Interviewer: A methionine in one loop of the target, an SseB N-terminal domain-containing protein from Propionibacteriales, sits among tyrosines from a 77-residue minibinder.

The target sequence is MPADPRHPGGHERTLAPSPFPGDDGVAQQDVRRALARFAASHSPEDYLRAVAVLCGDRVLVPVVATATRLGTTTGGLTSDKEAEMAVVMMQRADGGKALLGFTGLDALQSWDPRARPVPVTLDKVAETAMAESAVAVLIDVGGPYPLVIDGEVLAALAQGHRLVDLGDGFGWAMPAGM

The starting binder is MLYKNKIIRIDGLEFVVIPGEPPVPLVNPEEIKPKTPEEVYEEYIGEDSDKKPVAIILDEDDPLMPFIKATYPEYYQ

Co-folded model of the target and the binder:
């Protein structure tokens, strides 16, 4: 049985453990360098470069298991509706929320050792953030090089676009076959 | 196609042409106002009790659900 994904479960069957084969949870060095450069310069260009590098990598979204509900009705029926996985967001003082993402297990486990990683692409994180009415995505919060993705950059990612470093500028491209 | 991507203008917006793809809008870095790490700390982390992590259960059709189910199938059996 070769690595053909076309067995009867459909050809979009991505039930494999990760869409990033070989991912050991270690952060990519070029990603960490781009974040550090932005943190030092605070320039819009280094910000966009960090976003563009993240678009070519994966983000670890923290999830936790929760009990969804357990109830007994008249007549002894129970809703044994299982624990569900919930994503972790940060709520700020005004009630606005931001969806968390981490570039590596070291950052995620330092932030919350109970949270479990889910590897995803940045555009999918942005889509979920917008669907949940979050105002931002926070990358590596709690570390020395956090990145906030909000505003028009968040909106473009949530449309399924990918930021591309063109050498003399940046542009939004639609990823093929995402 | 050639080497360097072409830039075209549509309705006053600039786009880059990538071979085999639709034209791509250019980003103007001067319109980007990134938050500093200090602003991130003050908005989201700090010692204020109103800043806290929250857990959000996603809808079944949420874009992350296929990834969550693939990563933790034991919760969805």
């Amino acid at each position: 049985m070769p690595a053909d994904p076309r067995h009867p479960g459909g050809h979009e069957r991505t039930l494999a453990p990760s869409p990033f084969p070989g991912d050991d949870g270690v952060a990519q060095q070029d990603v960490r360098r781009a974040l550090a450069r932005f943190a030092a310069s605070h320039s819009p260009e280094d910000y966009l470069r960090a976003v563009a590098v993240l678009c070519g990598d994966r983000v670890l979204v923290p999830v936790v298991a929760t009990a969804t509900r357990l109830g007994t009705t008249t007549g002894g029926l129970t809703s044994d509706k299982e624990a569900e996985m919930a994503v972790v967001m940060m709520q700020r003082a005004d009630g606005g929320k931001a969806l968390l993402g981490f570039t590596g297990l070291d950052a995620l486990q330092s932030w919350d050792p109970r949270a479990r990683p889910v590897p995803v692409t940045l555009d999918k994180v942005a889509e979920t953030a917008m669907a949940e009415s979050a105002v931002a995505v926070l990358i590596d919060v709690g570390g020395p090089y956090p990145l906030v993705i909000d505003g028009e950059v968040l909106a473009a990612l949530a449309q399924g676009h990918r930021l591309v470093d063109l050498g003399d500028g940046f542009g939004w491209a639609m990823p093929a076959g995402m | 196609m050639l080497y360097k991507n072409k830039i075209i203008r549509i309705d006053g917006l600039e786009f880059v042409v990538i071979p085999g793809e639709p034209p791509v809008p250019l980003v103007n870095p001067e319109e980007i106002k990134p938050k500093t790490p200090e602003e991130v700390y003050e908005e989201y982390i700090g010692e204020d009790s109103d800043k806290k992590p929250v857990a959000i259960i996603l809808d079944e059709d949420d874009p992350l659900m296929p990834f969550i189910k693939a990563t933790y199938p034991e919760y969805y059996q």

How much do we know about this pair?

Designer: Every structure and binding outcome here is a computational prediction, with nothing measured. That methionine is the target's M85. Nearby, the binder's third strand pairs with target V87, M89 and Q91, while its helices and loops cover the surrounding surface.

Interviewer: The first round combines P25G, in a binder loop, with P53E, in that third strand. What happens?

Designer: Predicted binding stays about the same. Glycine keeps the backbone hydrogen bond to target W172 but loses proline's contact with it. Glutamate retains target M90, reaches V88 and hydrogen-bonds to W111, though it approaches the like-charged D112. Gains and losses may cancel, and neither mutation is kept.

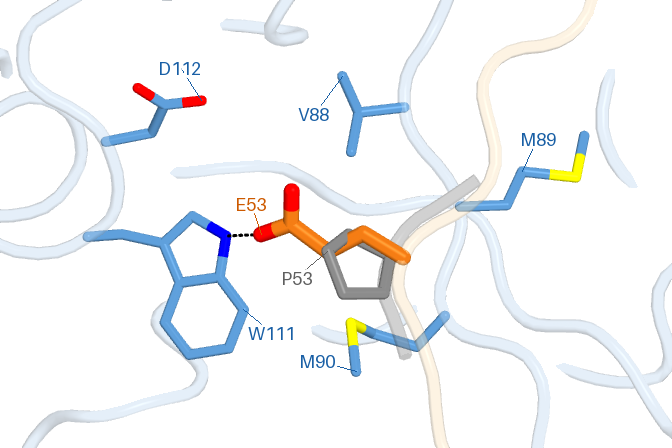
P53E near target M90, W111 and D112, with the old side chain gray, the new one orange and target residues blue. Each close-up shows one of several predicted models, with close polar atoms joined by dashes; some don't hold up in repeat predictions, and the text doesn't count them.

Interviewer: What about L26Y, in the same loop as position 25?

Designer: The modelled interaction hardly changes. Leucine only grazes target L166, F170 and G171, and tyrosine similarly skims G169 and F170, so the larger ring seems to find little to hold.

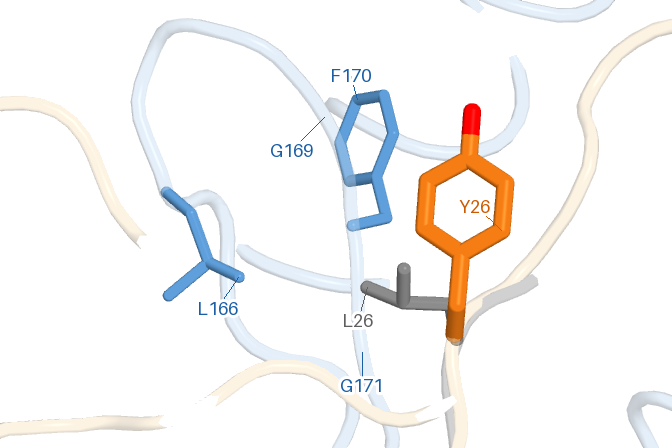
L26Y beside target L166, G169, F170 and G171.

Interviewer: And P29E, further along that loop?

Designer: It is computed to be neutral. Proline rests against target E45 and L48, while glutamate keeps L48 and exchanges E45 for F170. The proline ring appears dispensable.

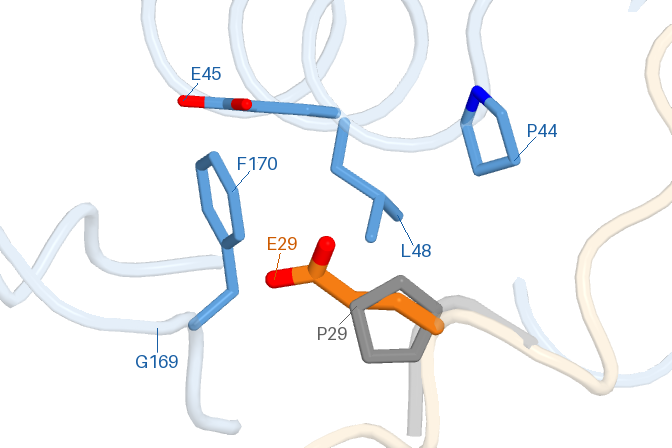
P29E with target E45, L48 and F170.

Interviewer: How does A70Q fare in the second helix?

Designer: No real change in affinity is expected. Alanine brushes target A16 and P17, and the longer glutamine reaches P19, apparently too peripheral a contact to matter.

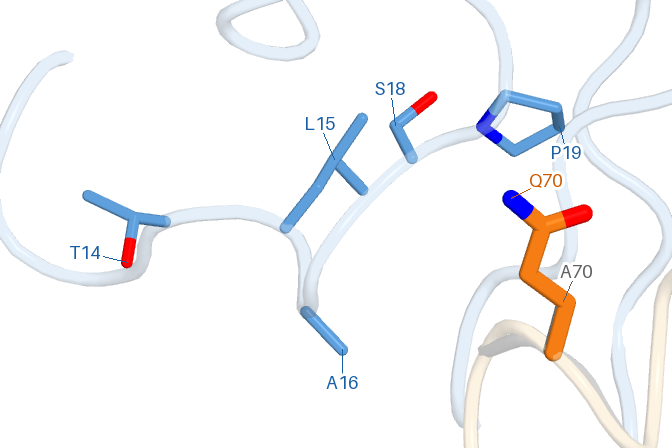
A70Q near target A16 and P19.

Interviewer: Y75F removes a hydroxyl in the binder's tail. Does that matter?

Designer: Predicted binding is essentially unchanged. Tyrosine touches target A65, A83 and M85, whereas phenylalanine touches M85 and R116. Either ring covers the methionine, which may be what counts.

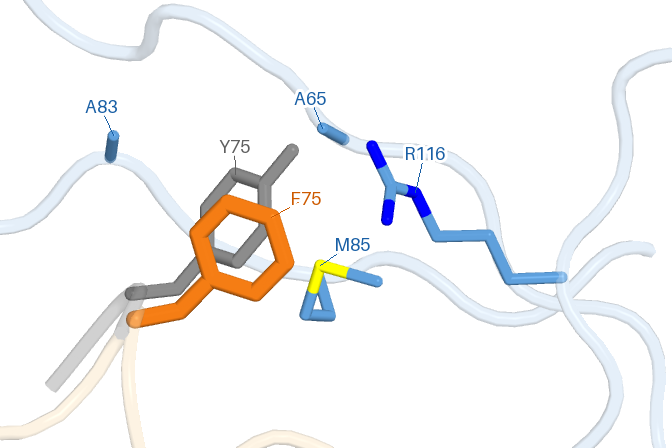
Y75F with target A65, A83, M85 and R116.

Interviewer: What does P34K do, in the loop before the first helix?

Designer: It is predicted to weaken binding. Proline lies against target F38 and Y47, and lysine keeps both and adds P44, so lost contacts are no explanation. Perhaps this aromatic patch prefers a compact, uncharged ring that also stiffens the loop. The parent sequence keeps proline.

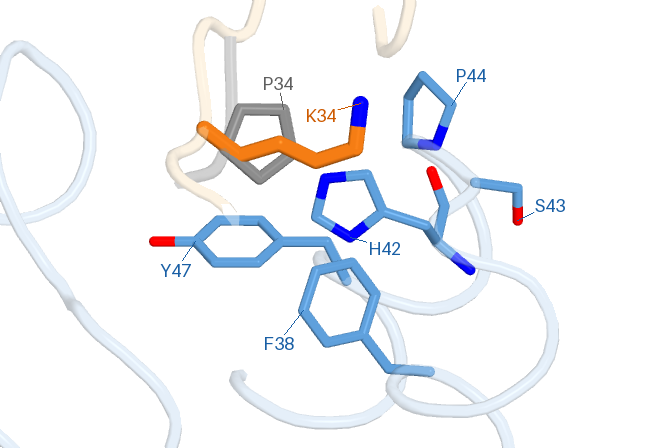
P34K against target F38, P44 and Y47.

Interviewer: How about P37Y in the first helix, together with P63R just before the second?

Designer: That design is expected to be a weaker binder. Tyrosine retains proline's contact with target P146 but loses H42. Arginine turns a simple contact with target E127 into a salt bridge and also reaches K124. Both prolines sit where helices begin and may help shape them, but I cannot separate their effects.

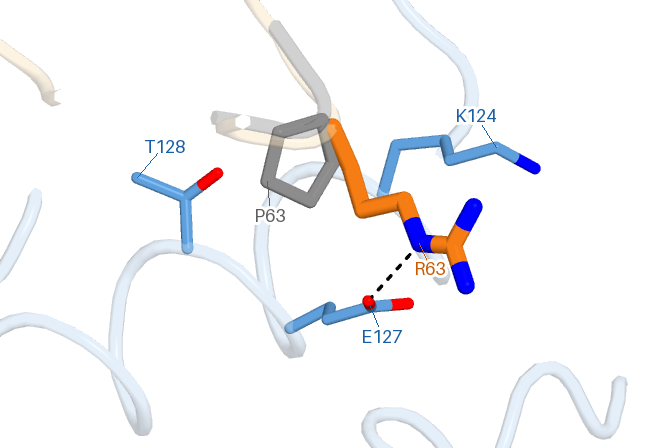
P63R near target K124, E127 and T128.

Interviewer: What comes of the two loop mutations T36R and Y72S?

Designer: The modelled interaction gets weaker. Position 36 touches target H42 either way. Tyrosine 72 lies across target M85, R116, P117 and V118 and hydrogen-bonds to the P117 backbone, while serine offers only a hydrogen bond to R116. Losing the ring is a plausible cause, though the arginine could contribute.

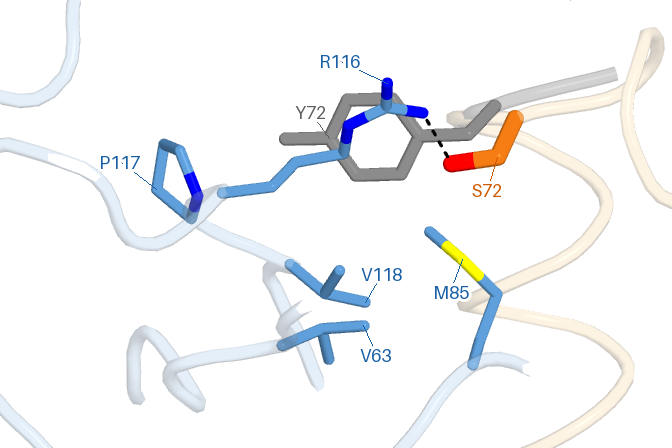
Y72S with target M85, R116, P117 and V118.

Interviewer: And K52Q, in the pairing strand?

Designer: It makes little difference to predicted affinity. Lysine and glutamine form the same backbone hydrogen bond with target Q91, which needs no particular side chain.

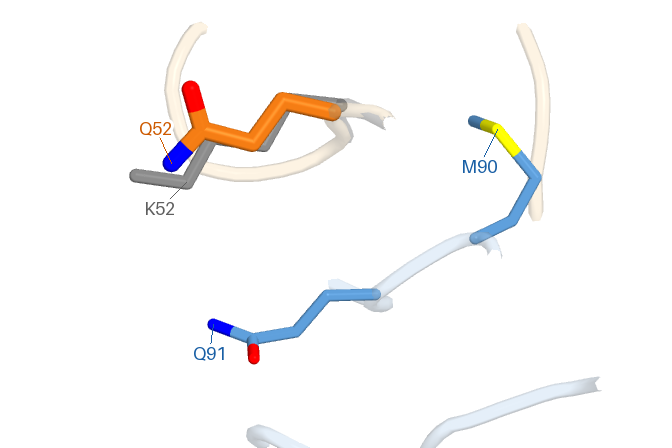
K52Q beside target M90 and Q91.

Interviewer: Back in the loop, what does P29S do?

Designer: Computed binding remains level with the parent sequence. Serine gives up proline's contacts with target E45 and L48 for a faint touch on P44 and L48. Together with the glutamate result, this suggests a tolerant position.

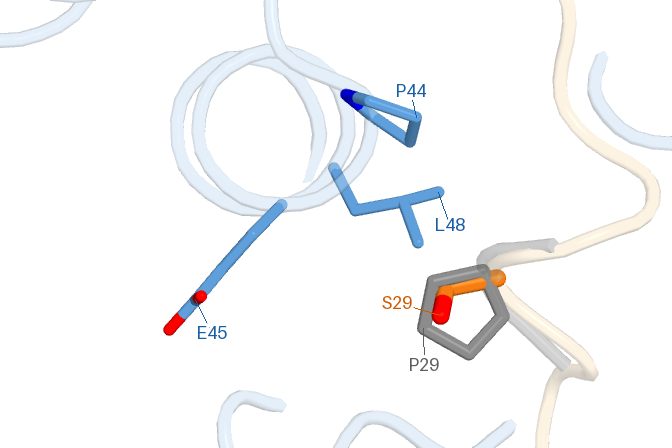
P29S near target P44, E45 and L48.

Interviewer: What if P25F is combined with K52E?

Designer: The pair is computed to be neither favorable nor unfavorable. Phenylalanine trades proline's side-chain contact with target W172 for M174. The backbone hydrogen bonds from position 25 to target W172 and from 52 to target Q91 both survive, the latter despite a charge reversal.

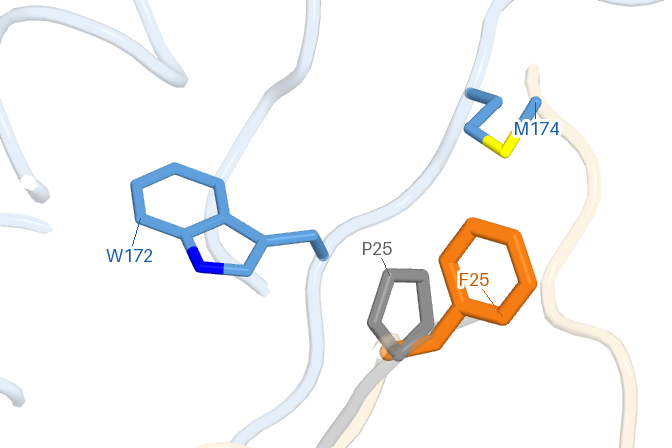
P25F with target W172 and M174.

Interviewer: How does Y44Q, in the first helix, do alongside K52H?

Designer: Together they are expected to reduce affinity. Tyrosine contacts target R92, A98 and L138, but glutamine reaches only V135, and the salt bridge from binder E43 to target R92 disappears. Histidine keeps the backbone bond to target Q91. Since position 52 tolerates other changes, I suspect the lost aromatic ring, although neither mutation appears alone.

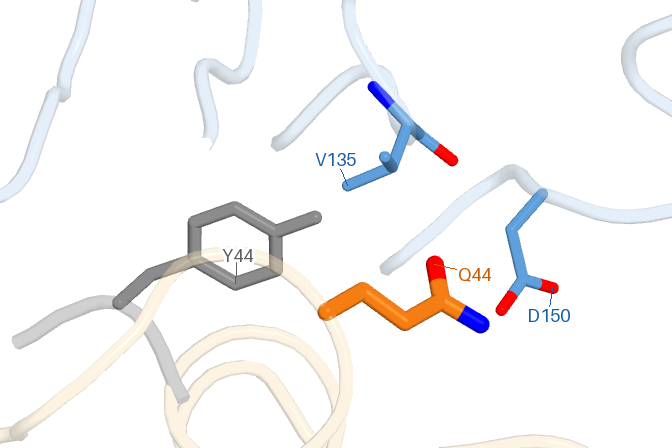
Y44Q near target V135 and D150, with the old binder laid onto the new pose.

Interviewer: What about V40I in that helix, with A55P in the pairing strand?

Designer: The modelled interaction gets stronger. Isoleucine keeps valine's contacts with target P146 and V148 and adds L147, so its extra carbon may fill this hydrophobic patch better. Proline, like alanine, only skims target V64, A86 and V87, but could stiffen the backbone. Neither can take sole credit, and both enter the parent sequence.

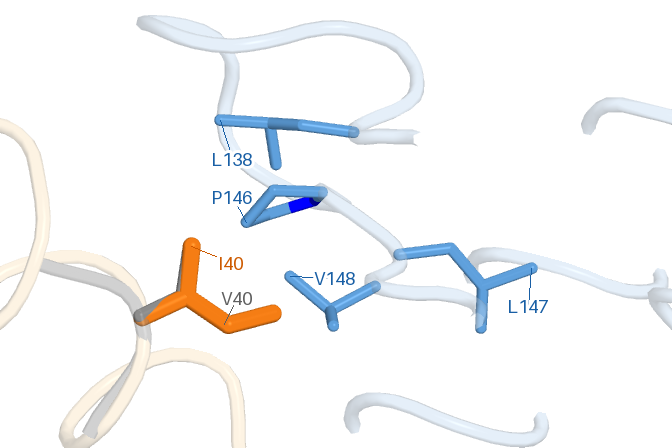
V40I against target L138, P146, L147 and V148.

Interviewer: On that new parent sequence, what do I56D in the strand and Q77H at the C-terminus do?

Designer: They are computed to be unfavorable. Aspartate preserves isoleucine's backbone bond to target V87 and its contacts with M89 and E132, but puts a negative charge beside that glutamate. Histidine loses only a glancing touch on target K81. Repulsion at position 56 is the likelier cause, though unproven, and both are dropped.

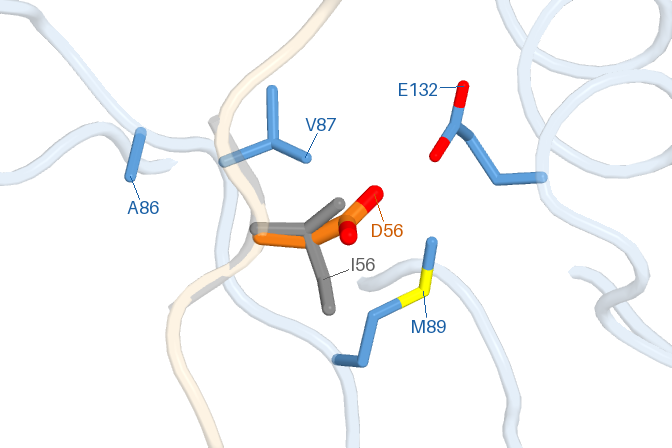
I56D with target V87, M89 and E132.

Interviewer: And K51W, in the loop leading into that strand?

Designer: This mutation is predicted to strengthen binding. Lysine contacts only target R92, itself positively charged. Tryptophan spreads across target M90, Q91, R92, G96, K97 and A98. Its broad, uncharged ring probably suits the backbone and aliphatic side-chain stems there. W51 joins the parent sequence.

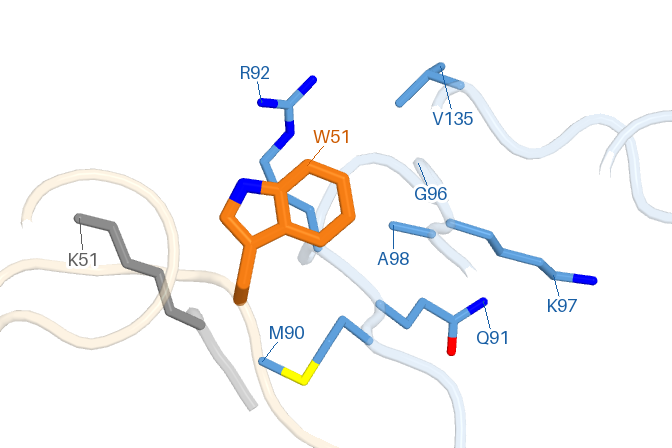
K51W among target M90, Q91, R92, G96, K97 and A98.

Interviewer: How does I56Y fare with L64I, in the second helix?

Designer: Expected affinity is about that of the parent sequence. Tyrosine keeps the backbone bond to target V87 and contacts with M89 and K97, adding hydrogen bonds to K97 and E132. Isoleucine 64 holds target V120, V125 and T128 but loses leucine's contact with K124. The effects may offset each other, and neither mutation is retained.

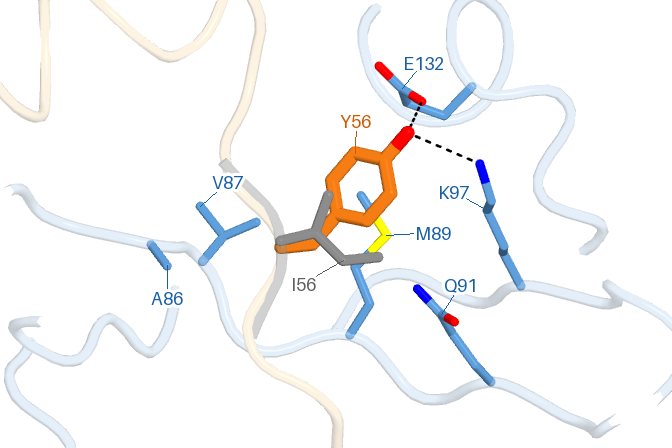
I56Y with target V87, M89, K97 and E132.

Interviewer: What does T71A do in that helix?

Designer: The modelled interaction holds steady. Threonine lightly touches target P17, P117, V118 and P119, and alanine just P117 and V118, so this side chain seems to contribute little. Threonine stays.

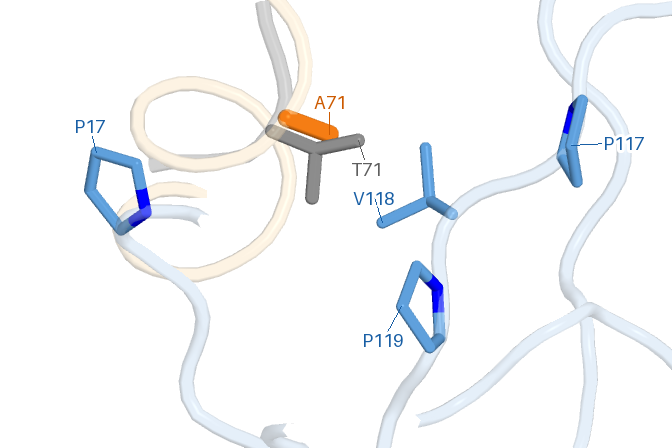
T71A near target P17, P117, V118 and P119.

Interviewer: Which design comes out best overall?

Designer: The one carrying V40I, A55P and K51W. It is expected to be a far stronger binder than the starting design, and its interface is predicted with confidence.

Its sequence is MLYKNKIIRIDGLEFVVIPGEPPVPLVNPEEIKPKTPEEIYEEYIGEDSDWKPVPIILDEDDPLMPFIKATYPEYYQ

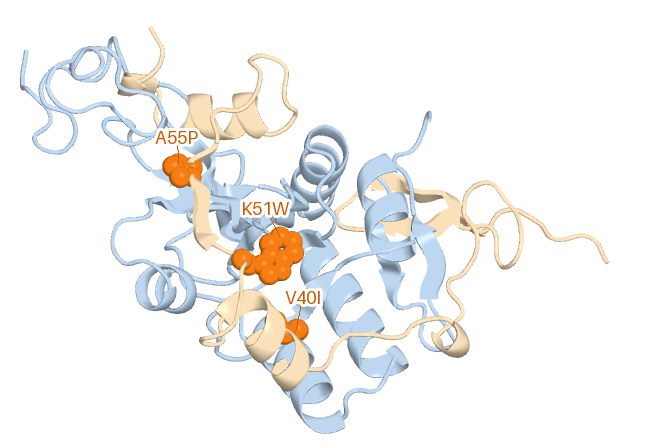
The final complex, with the target pale blue, the binder pale orange and side chains that differ from the start as orange spheres.

Interviewer: So what does this target want from a binder?

Designer: The predictions favor a strand whose backbone at positions 52, 54 and 56 pairs with target Q91, M89 and V87, flanked by nonpolar contacts. The clearest single gain is tryptophan at 51, covering the target surface around R92. They also favor isoleucine at 40 against target P146 to V148, in combination with proline at 55.

The models support keeping binder Y44 near target L138, Y72 and an aromatic ring at 75 around target M85, a hydrophobic residue at 64 by target V120, and P34 against target F38 and Y47. Binder positions 25, 26, 29, 52, 70 and 71 look more permissive.

They discourage lysine at 34 and, less certainly because those mutations come in pairs, a negative charge at 56 beside target E132, polar replacements for the rings at 44 and 72, and replacing both prolines at 37 and 63. Added hydrogen bonds or salt bridges do not by themselves guarantee stronger predicted binding.